# Mutating a minibinder against a bacterial carrier domain-containing protein

Our target is a carrier domain-containing protein from bacteria.

Target sequence: MGADDRELAAMILGFLRNELALDVAQIGEHSALVTTGILDSAGLVRLAALLERRLRIRIPDRDINAENFDTIRRIQTYVKHRAPG

Starting binder: SPASAAEVLALFVRLFGSDRPPSERERRELERLLRALSPEQWDELFERAAAASRELRRYFVVFVGNLILMEDPALLALFDRHFDDDDDDADDDQ

Backbone model:
């Protein structure tokens, strides 16, 4: 469980750094990404697509929102519940 | 005069169909046009967007859905009616 969470966090931070050209040194597990404007709607869609590809899950369009994506911790929790059966 | 639902969707397609994300100025203009729509025009816009390509629909749902949640519960209910993807199957927590 911790290893999967660490891998997902690294994936998300890598996305922020590499795809969005962000300085991620200050971004922790509870840092707000959506409500702070770090991730706009286009960034959310791109991150969701990455997660779908890397984790082989489906993310319904309406789940791509701040409730589920505002922090790395929220994304970790969300993805855990979407794991393929 | 205000833009029609079809014109607003066409603008949306142009902005989100390009290789670059929309600028902040472009996003604000789109938000302004969306806020000016009547309830009937919103219903038409949702119907057209729901029939669009999967990728465009996803950008639309994410952009508009987050906007709707902040402003109008009645409009959110209309939005949910058009973009419900049968997650009701999850009512059974087996």
């Amino acid at each position: 469980m911790g290893a999967d969470d660490r891998e997902l966090a690294a994936m998300i931070l890598g996305f922020l750094r590499n795809e969005l050209a962000l300085d991620v040194a200050q971004i922790g597990e509870h840092s707000a990404l959506v409500t702070t404007g770090i991730l706009d709607s286009a960034g959310l869609v791109r991150l969701a697509a990455l997660l779908e590809r890397r984790l082989r899950i489906r993310i319904p369009d309406r789940d791509i929102n701040a409730e589920n994506f505002d922090t790395i911790r929220r994304i970790q929790t969300y993805v855990k519940h979407r794991a393929p059966g | 005069s205000p833009a029609s639902a079809a014109e607003v969707l066409a603008l949306f397609v142009r902005l989100f169909g390009s290789d670059r994300p929309p600028s902040e100025r472009e996003r604000r203009e789109l938000e302004r046009l969306l806020r000016a729509l009547s309830p009937e025009q919103w219903d038409e816009l949702f119907e057209r967007a729901a029939a669009a390509s999967r990728e465009l629909r996803r950008y639309f749902v994410v952009f508009v859905g987050n906007l709707i949640l902040m402003e109008d519960p009645a409009l959110l209910a209309l939005f949910d009616r058009h973009f419900d993807d049968d997650d009701d199957d999850a009512d059974d927590d087996q």

Every structure and binding outcome we discuss is computed rather than measured.

## Trial 1: asparagine in place of Phe63

If we put asparagine in place of the binder's Phe63, binding would probably be severely compromised. In the parent, our best design so far, this helix 4 ring rests against the target's Ser41. With a small polar amide there, the binder finds no reliable placement, suggesting that it needs the nonpolar bulk. We keep the parent.

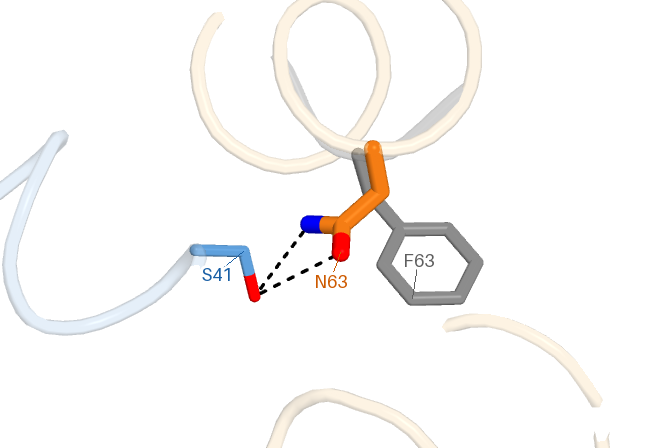
Asparagine in place of Phe63 beside target Ser41, with the old side chain gray, the new one orange and target residues blue. The close-ups each come from a single predicted structure, whose polar contacts are dashed; the description keeps to bonds found in a majority of the models.

## Trial 2: glutamine in place of Phe16

The glutamine variant's engagement with the target likely fades. The binder's Phe16, in helix 1, only grazes target Ser41, and glutamine makes no lasting contact. Elsewhere, binder Tyr59 shifts from target Val45 to Ser41, and binder Phe83 replaces Val61 against target Arg62. Perhaps the ring braces the binding face. The parent stays.

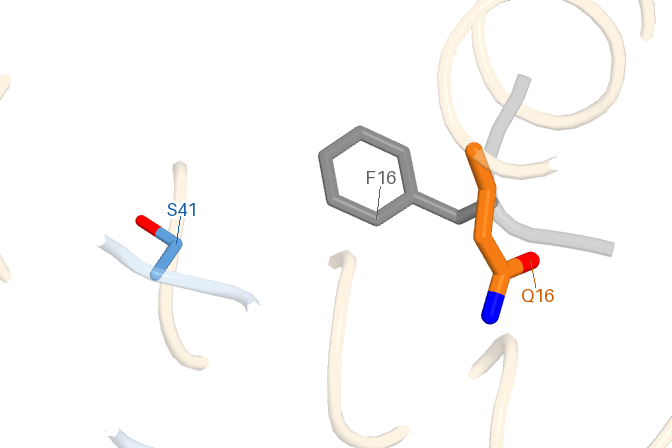
Glutamine in place of Phe16, near target Ser41.

## Trial 3: tyrosine in place of Arg27

Looking at tyrosine in place of Arg27, the predicted binding verdict is favorable. The binder's arginine, in helix 2, has no stable partner on the target. Tyrosine lies against target Asp40 and hydrogen-bonds to it and to the backbone of Ala42, as suits a firm ring with a polar tip. Binder Asp19 also gains a backbone hydrogen bond with target Arg46, while binder Arg57 loses its salt bridge to target Asp61. This becomes the parent.

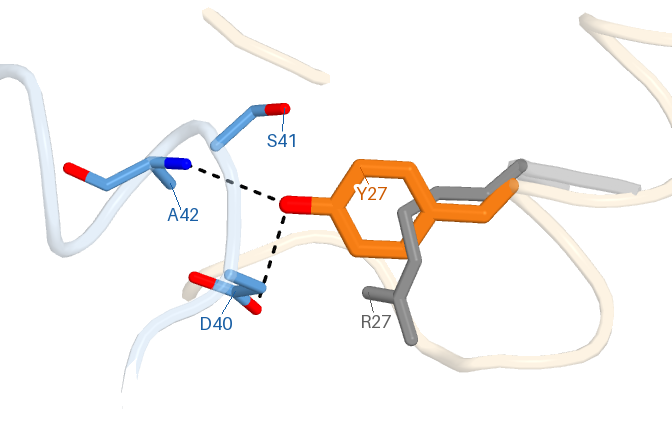
Tyrosine in place of Arg27, with target Asp40, Ser41 and Ala42.

## Trial 4: glutamine in place of Arg20, lysine in place of Arg54, leucine in place of Phe79

Once these mutations are made, the binder is expected to grip far more loosely than the parent. In the parent, Arg20 skims target Arg46, Arg54 sits near the like-charged target Arg58, and Phe79 leans on target Arg62. The variant has no dependable bound arrangement. Losing the ring could matter, but we cannot separate the causes, and we keep none of these mutations.

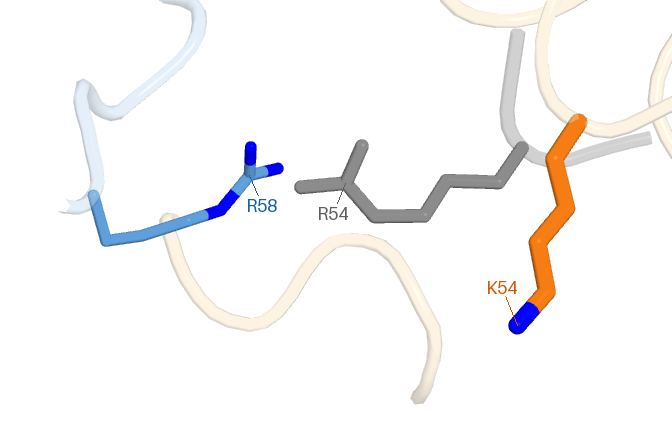
Lysine in place of Arg54, near target Arg58.

## Trial 5: leucine in place of Tyr27, glycine in place of Ala49 and Asp84

If we made these mutations, binding would probably be badly compromised. Leucine at binder position 27 cannot form tyrosine's hydrogen bonds and only brushes target Asp40. Binder position 49 stays clear of the target, and position 84 still just reaches target Arg62. The lost bonds are a plausible cause, though glycine may also loosen helix 3. The parent stands.

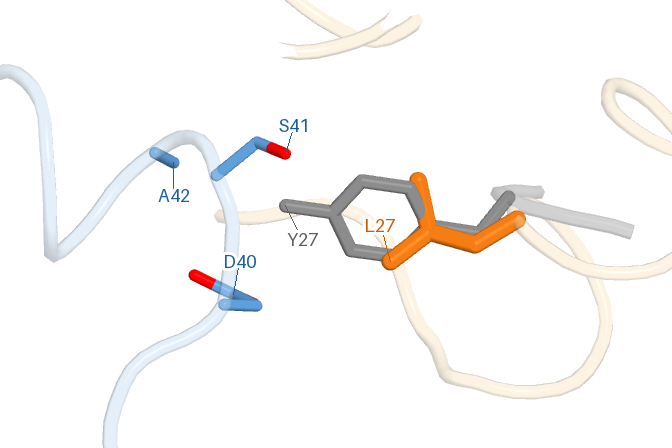
Leucine in place of Tyr27, with target Asp40, Ser41 and Ala42.

## Trial 6: tyrosine in place of Arg58

This variant's engagement likely fades sharply. Notice how much the binder's Arg58 does from helix 4: it lies against target Val45, Asp61 and Ile64, forms salt bridges with Glu52 and Asp61, and hydrogen-bonds to the backbone of Ile59. Tyrosine offers bulk without charge, and no convincing complex emerges. We keep arginine.

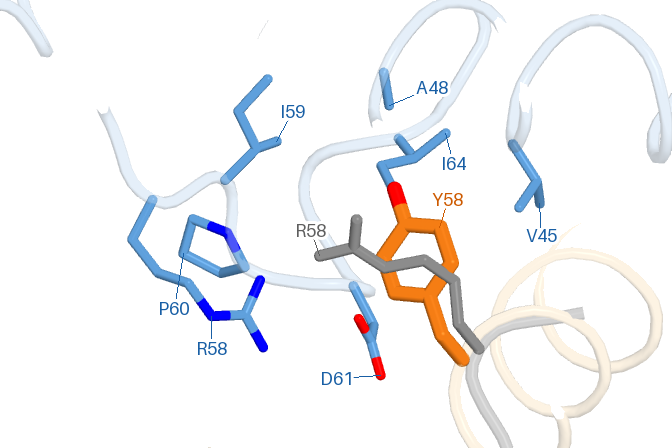
Tyrosine in place of Arg58, laid onto the parent's pose, with target residues including Val45, Ile59, Asp61 and Ile64.

## Trial 7: alanine in place of Arg58

Looking at alanine here, the predicted verdict is strongly unfavorable. A methyl group can neither reach the target's Glu52 and Asp61 nor cover its Val45 and Ile64, and again the binder has no reliable placement. Since small and large replacements both fare poorly, we infer that arginine's charge and reach matter. The parent stays.

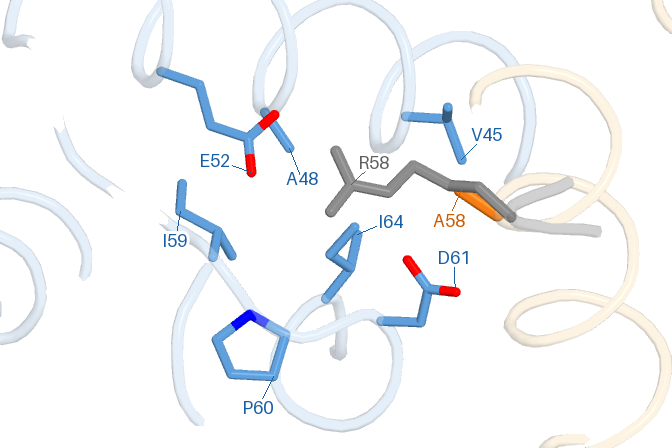
Alanine in place of Arg58, with target residues including Val45, Glu52, Asp61 and Ile64.

## Trial 8: proline in place of Arg54

Once proline goes in, the binder is predicted to grip about as tightly as the parent. The mutation removes a positive charge near target Arg58, but proline makes no lasting contact, and the bond between binder Asp19 and target Arg46 disappears. These effects may cancel, or both may be minor. With no clear gain, we keep the parent.

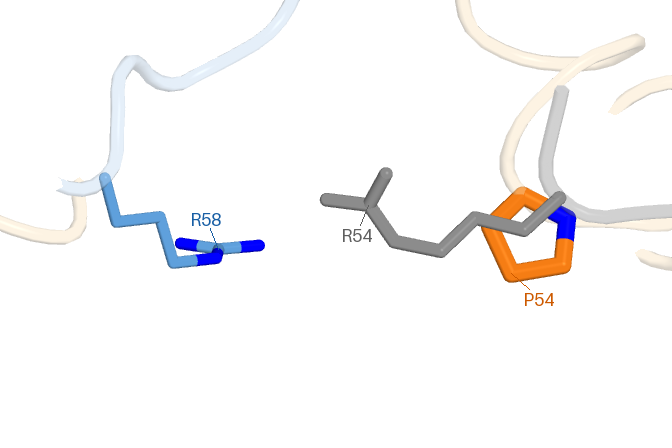
Proline in place of Arg54, near target Arg58.

## Trial 9: threonine in place of Ser4, glutamate in place of Ala74, glycine in place of Asp85

If we made these mutations, binding would probably improve. Binder positions 4, in a loop, and 74, in helix 5, remain off the interface, while Gly85, also in a loop, newly grazes target Arg62. Elsewhere, binder Phe16 and Tyr27 settle against target Ser41, with Tyr27 bonding to its backbone. Binder Arg54 no longer crowds target Arg58, and binder Asp19 releases target Arg46. The benefit looks indirect, and no single mutation can claim it. All three enter the new parent.

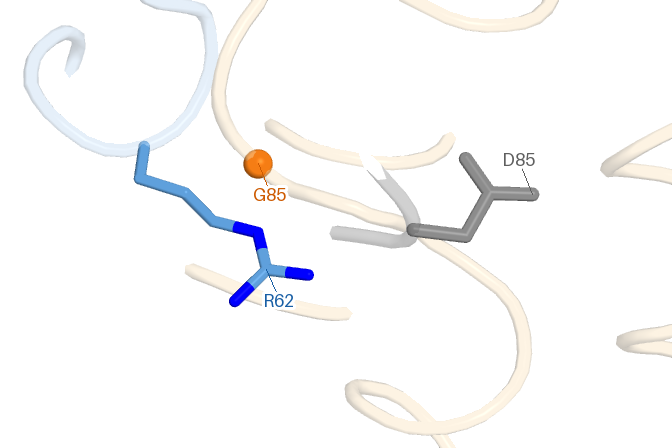
Glycine in place of Asp85 near target Arg62, with the old binder laid onto the new pose.

## Trial 10: arginine in place of Ala51, valine in place of Asn66, asparagine in place of Asp72

This variant's engagement likely weakens greatly. The binder's Asn66, in helix 4, hydrogen-bonds to the backbone of target Asp61 and Ile64 and touches Arg62 and Asn65. Valine, lacking an amide, keeps none of this. Binder Phe16 also leaves target Ser41, and Tyr27 loses its bonds to target Asp40 and Ser41. Binder positions 51 and 72 make no stable contact either way, so valine is our suspect, though unproven. The parent stands.

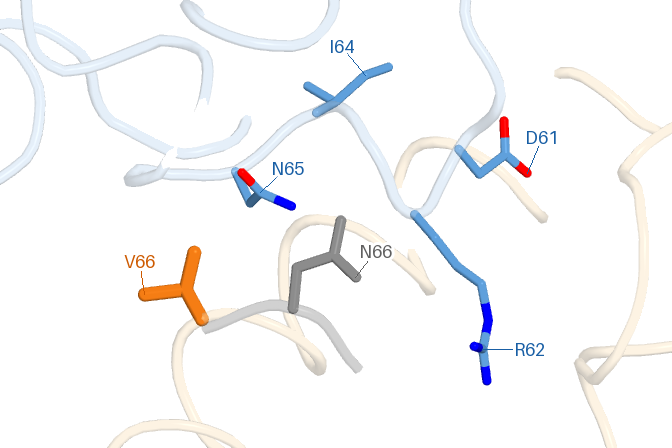
Valine in place of Asn66, with target Asp61, Arg62, Ile64 and Asn65.

## Trial 11: leucine in place of Ala52, proline in place of Ser53, valine in place of Asn66

Looking at this combination, the computed verdict is heavily unfavorable. Valine again forfeits the backbone bonds, merely skimming target Val34, Leu44 and Asn65, while binder loop positions 52 and 53 stay off the target. Binder Phe16 and Tyr27 stop resting on target Ser41, although Tyr27 trades its bond to that backbone for one to the side chain. The repeat points toward valine without isolating it. We keep the parent.

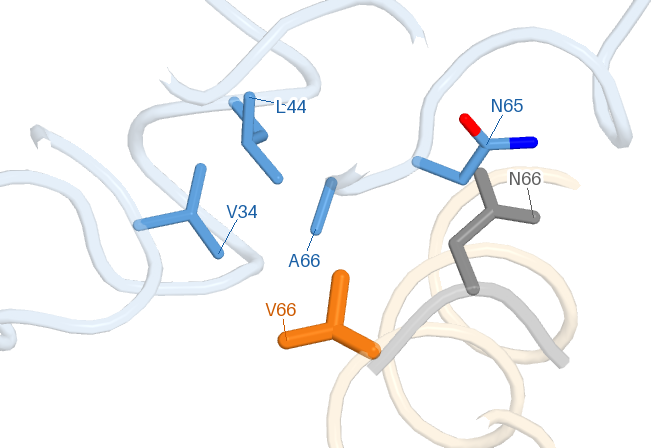
Valine in place of Asn66 near target Val34, Leu44 and Asn65, with the old binder laid onto the new pose.

## Trial 12: tyrosine in place of Phe16

Once tyrosine is in, the binder is expected to hold much more loosely than the parent. Its Phe16 now sits against target Ser41 and Ala42, and tyrosine retains only Ala42. Binder Tyr27 also loses target Asp40 and its bond to the Ser41 backbone. Together with glutamine, this suggests that the position tolerates polar groups poorly, even one added hydroxyl. Phenylalanine stays.

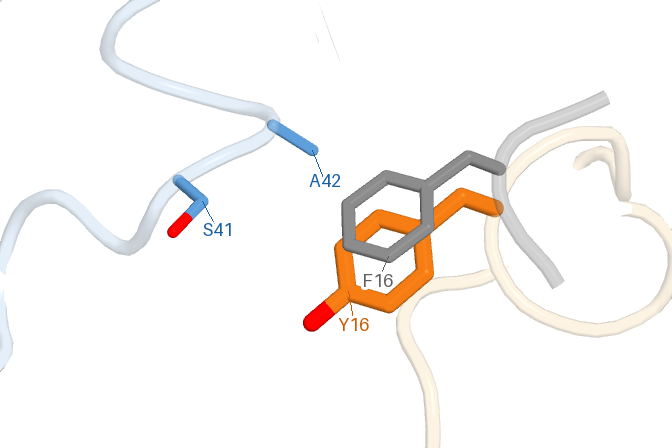
Tyrosine in place of Phe16, with target Ser41 and Ala42.

## Trial 13: alanine in place of Arg14

If alanine replaced the binder's Arg14, binding would probably be compromised. Neither side chain, in helix 1, holds on to the target. Yet binder Tyr27 loses its bond to the backbone of target Ser41, and binder Asn66 releases target Asp61 and Arg62. Arginine may help position the binder's helices, but that is conjecture. We keep it.

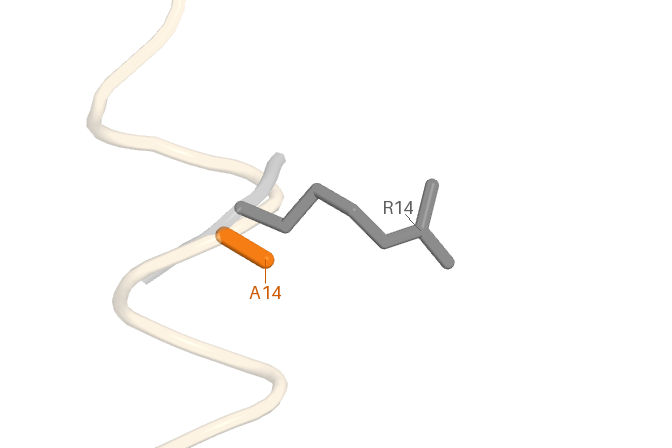
Alanine in place of Arg14, with no target residue close enough to draw.

## Trial 14: histidine in place of Arg58, glutamate in place of Asp87, arginine in place of Asp89

This variant's engagement likely falls away steeply, and no trustworthy complex forms. Histidine is shorter than the binder's arginine and mostly uncharged, so it seems ill suited to bridging target Glu52 and Asp61. In the parent's tail, Asp87 has no stable contact and Asp89 only brushes target Arg58. The earlier single mutations make binder position 58 the likeliest cause. The parent stays.

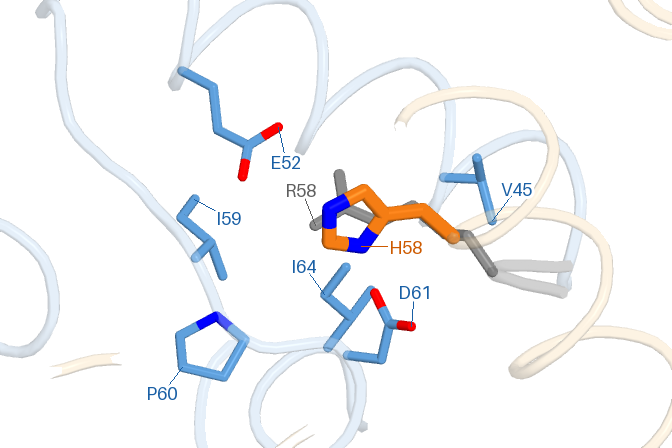
Histidine in place of Arg58, with target residues including Val45, Glu52, Asp61 and Ile64.

## Trial 15: alanine in place of Leu75

Looking at alanine in place of Leu75, the predicted verdict is unfavorable. This position in the binder's helix 5 has no lasting target contact before or after, so the contacts offer no explanation. A smaller side chain might leave the binder's own core less well filled. We keep leucine.

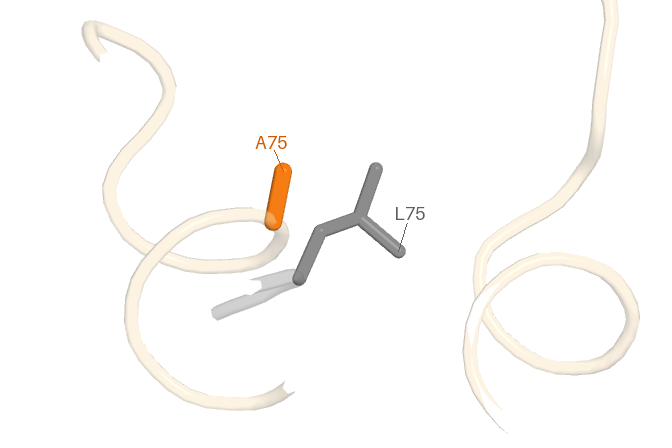
Alanine in place of Leu75, with no target residue near enough to show.

## Trial 16: lysine in place of Tyr27

Once lysine is introduced, the binder is predicted to grip far more weakly than the parent. Lysine does form a salt bridge with target Asp40, but it gives up tyrosine's close fit and its bonds to the backbone of target Ser41 and Ala42. Binder Phe16 also leaves target Ser41, and Asn66 leaves target Asp61 and Arg62. As with the original arginine, positive charge seems a poor substitute for the ring and hydroxyl. Tyrosine stays.

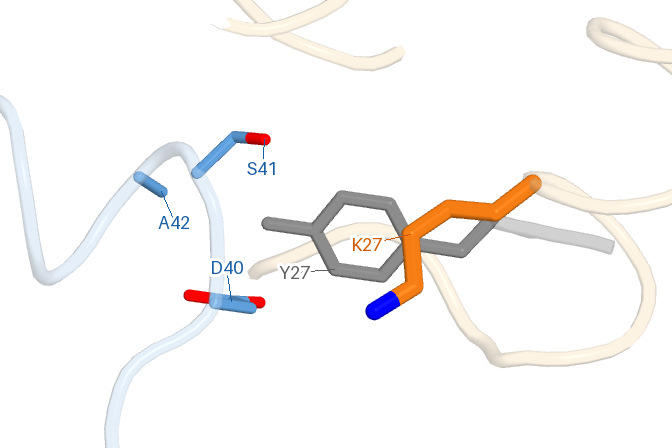
Lysine in place of Tyr27, with target Asp40, Ser41 and Ala42.

## Trial 17: glutamate in place of Phe16, asparagine in place of Asp87 and Asp89

If we made these mutations, binding would probably suffer severely. The binder loses any credible placement. Glutamate puts a charge where its nonpolar ring meets target Ser41 and Ala42, while the tail mutations neutralize residues with little or no contact. That fits our other results at binder position 16, although the tail may contribute. The parent stands.

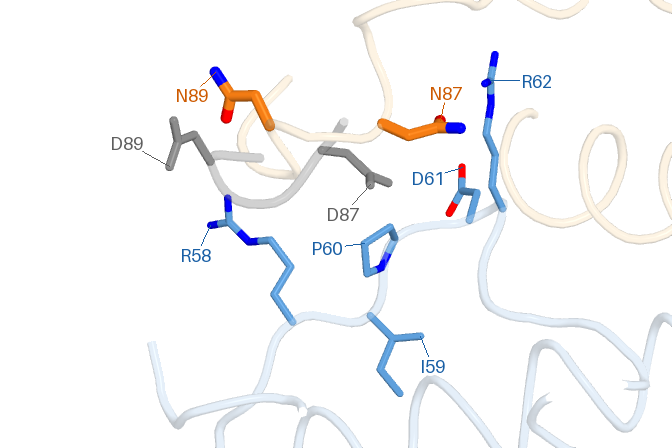
Asparagine in place of Asp87 and Asp89, with target Arg58 through Arg62.

## Trial 18: tyrosine in place of Arg54, asparagine in place of Arg58, lysine in place of Ala90

This variant's engagement likely fades drastically, with no reliable bound structure. In this parent, Arg54 joins Arg58 in forming salt bridges to target Asp61, and both charges are now gone. Asparagine is also much shorter than arginine. Binder Ala90 has no stable contact to lose. Position 58 could account for the result, but it is not isolated here. We keep the parent.

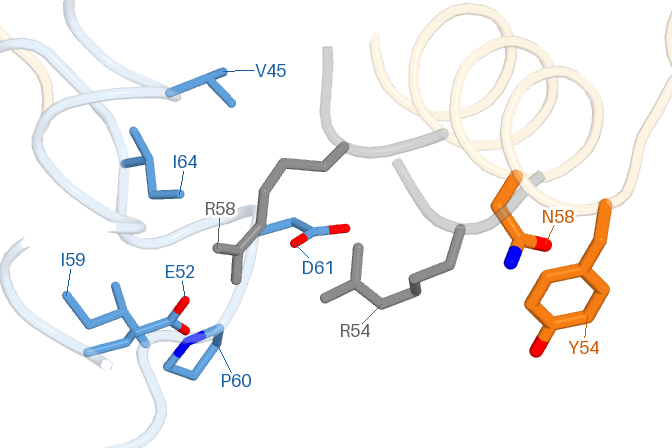
Tyrosine in place of Arg54 and asparagine in place of Arg58, laid onto the parent's pose, with target residues including Glu52 and Asp61.

## Trial 19: histidine in place of Tyr27, alanine in place of Arg54, methionine in place of Ala90

Looking at these mutations, the modelled verdict is unfavorable. Histidine's shorter ring keeps none of tyrosine's contacts with target Asp40, Ser41 and Ala42. Alanine drops the salt bridge to target Asp61, and methionine finds no partner. The binder's Phe16 and Asn66 lose contacts too. We cannot apportion the loss, and the parent stays.

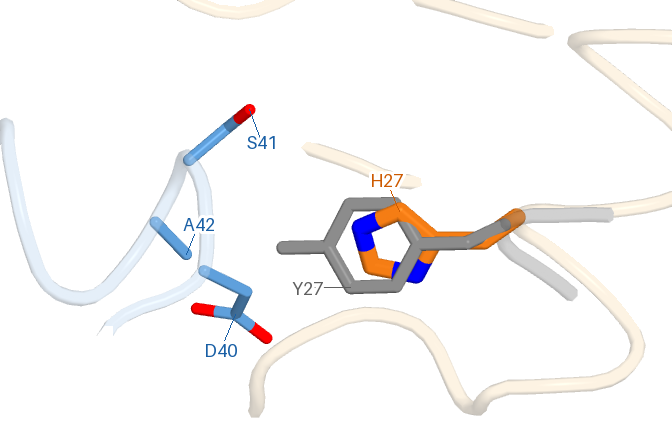
Histidine in place of Tyr27, with target Asp40, Ser41 and Ala42.

## What this target wants from a binder

Our best design comes from trial 9, with threonine in place of Ser4, tyrosine in place of Arg27, glutamate in place of Ala74 and glycine in place of Asp85. It is predicted to bind far better than the starting design, through a confidently modelled interface.

Final binder: SPATAAEVLALFVRLFGSDRPPSEREYRELERLLRALSPEQWDELFERAAAASRELRRYFVVFVGNLILMEDPELLALFDRHFDGDDDDADDDQ

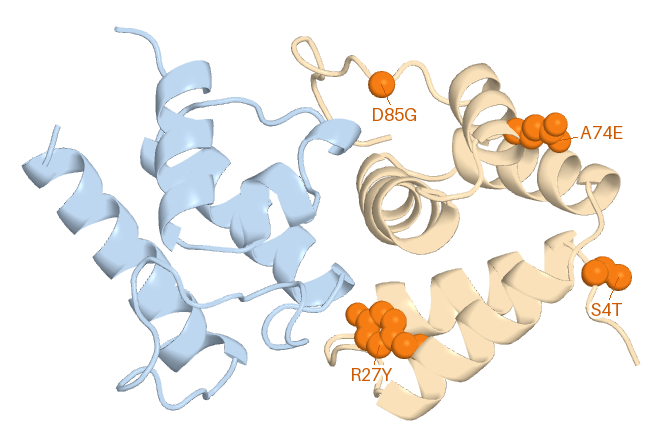
The final complex, with the target pale blue, the binder pale orange and side chains that differ from the start as orange spheres.

The predictions favor a binder anchored by helix 4. Its position 58 wants arginine, long enough to lie along target Val45 and Ile64 and charged to meet Glu52 and Asp61. Position 66 appears to prefer asparagine for bonding to the target's backbone, though we never change it alone. Binder Arg54 adds a salt bridge to target Asp61, but seems dispensable in an earlier parent.

Around target Asp40, Ser41 and Ala42, the predictions favor aromatic side chains on the binder: phenylalanine at 16 and 63, and tyrosine at 27 to combine a close fit with hydrogen bonds. Binder Tyr59, Val61 and Val62 supply further packing, while Phe79 and Asp80 meet target Arg62, though none is tested individually.

The predictions argue against replacing the binder's Arg58, adding polarity at 16 or 63, or trading Tyr27 for a positive charge. They also caution against trimming binder residues such as Arg14 and Leu75, which seem to matter even without a steady hold on the target.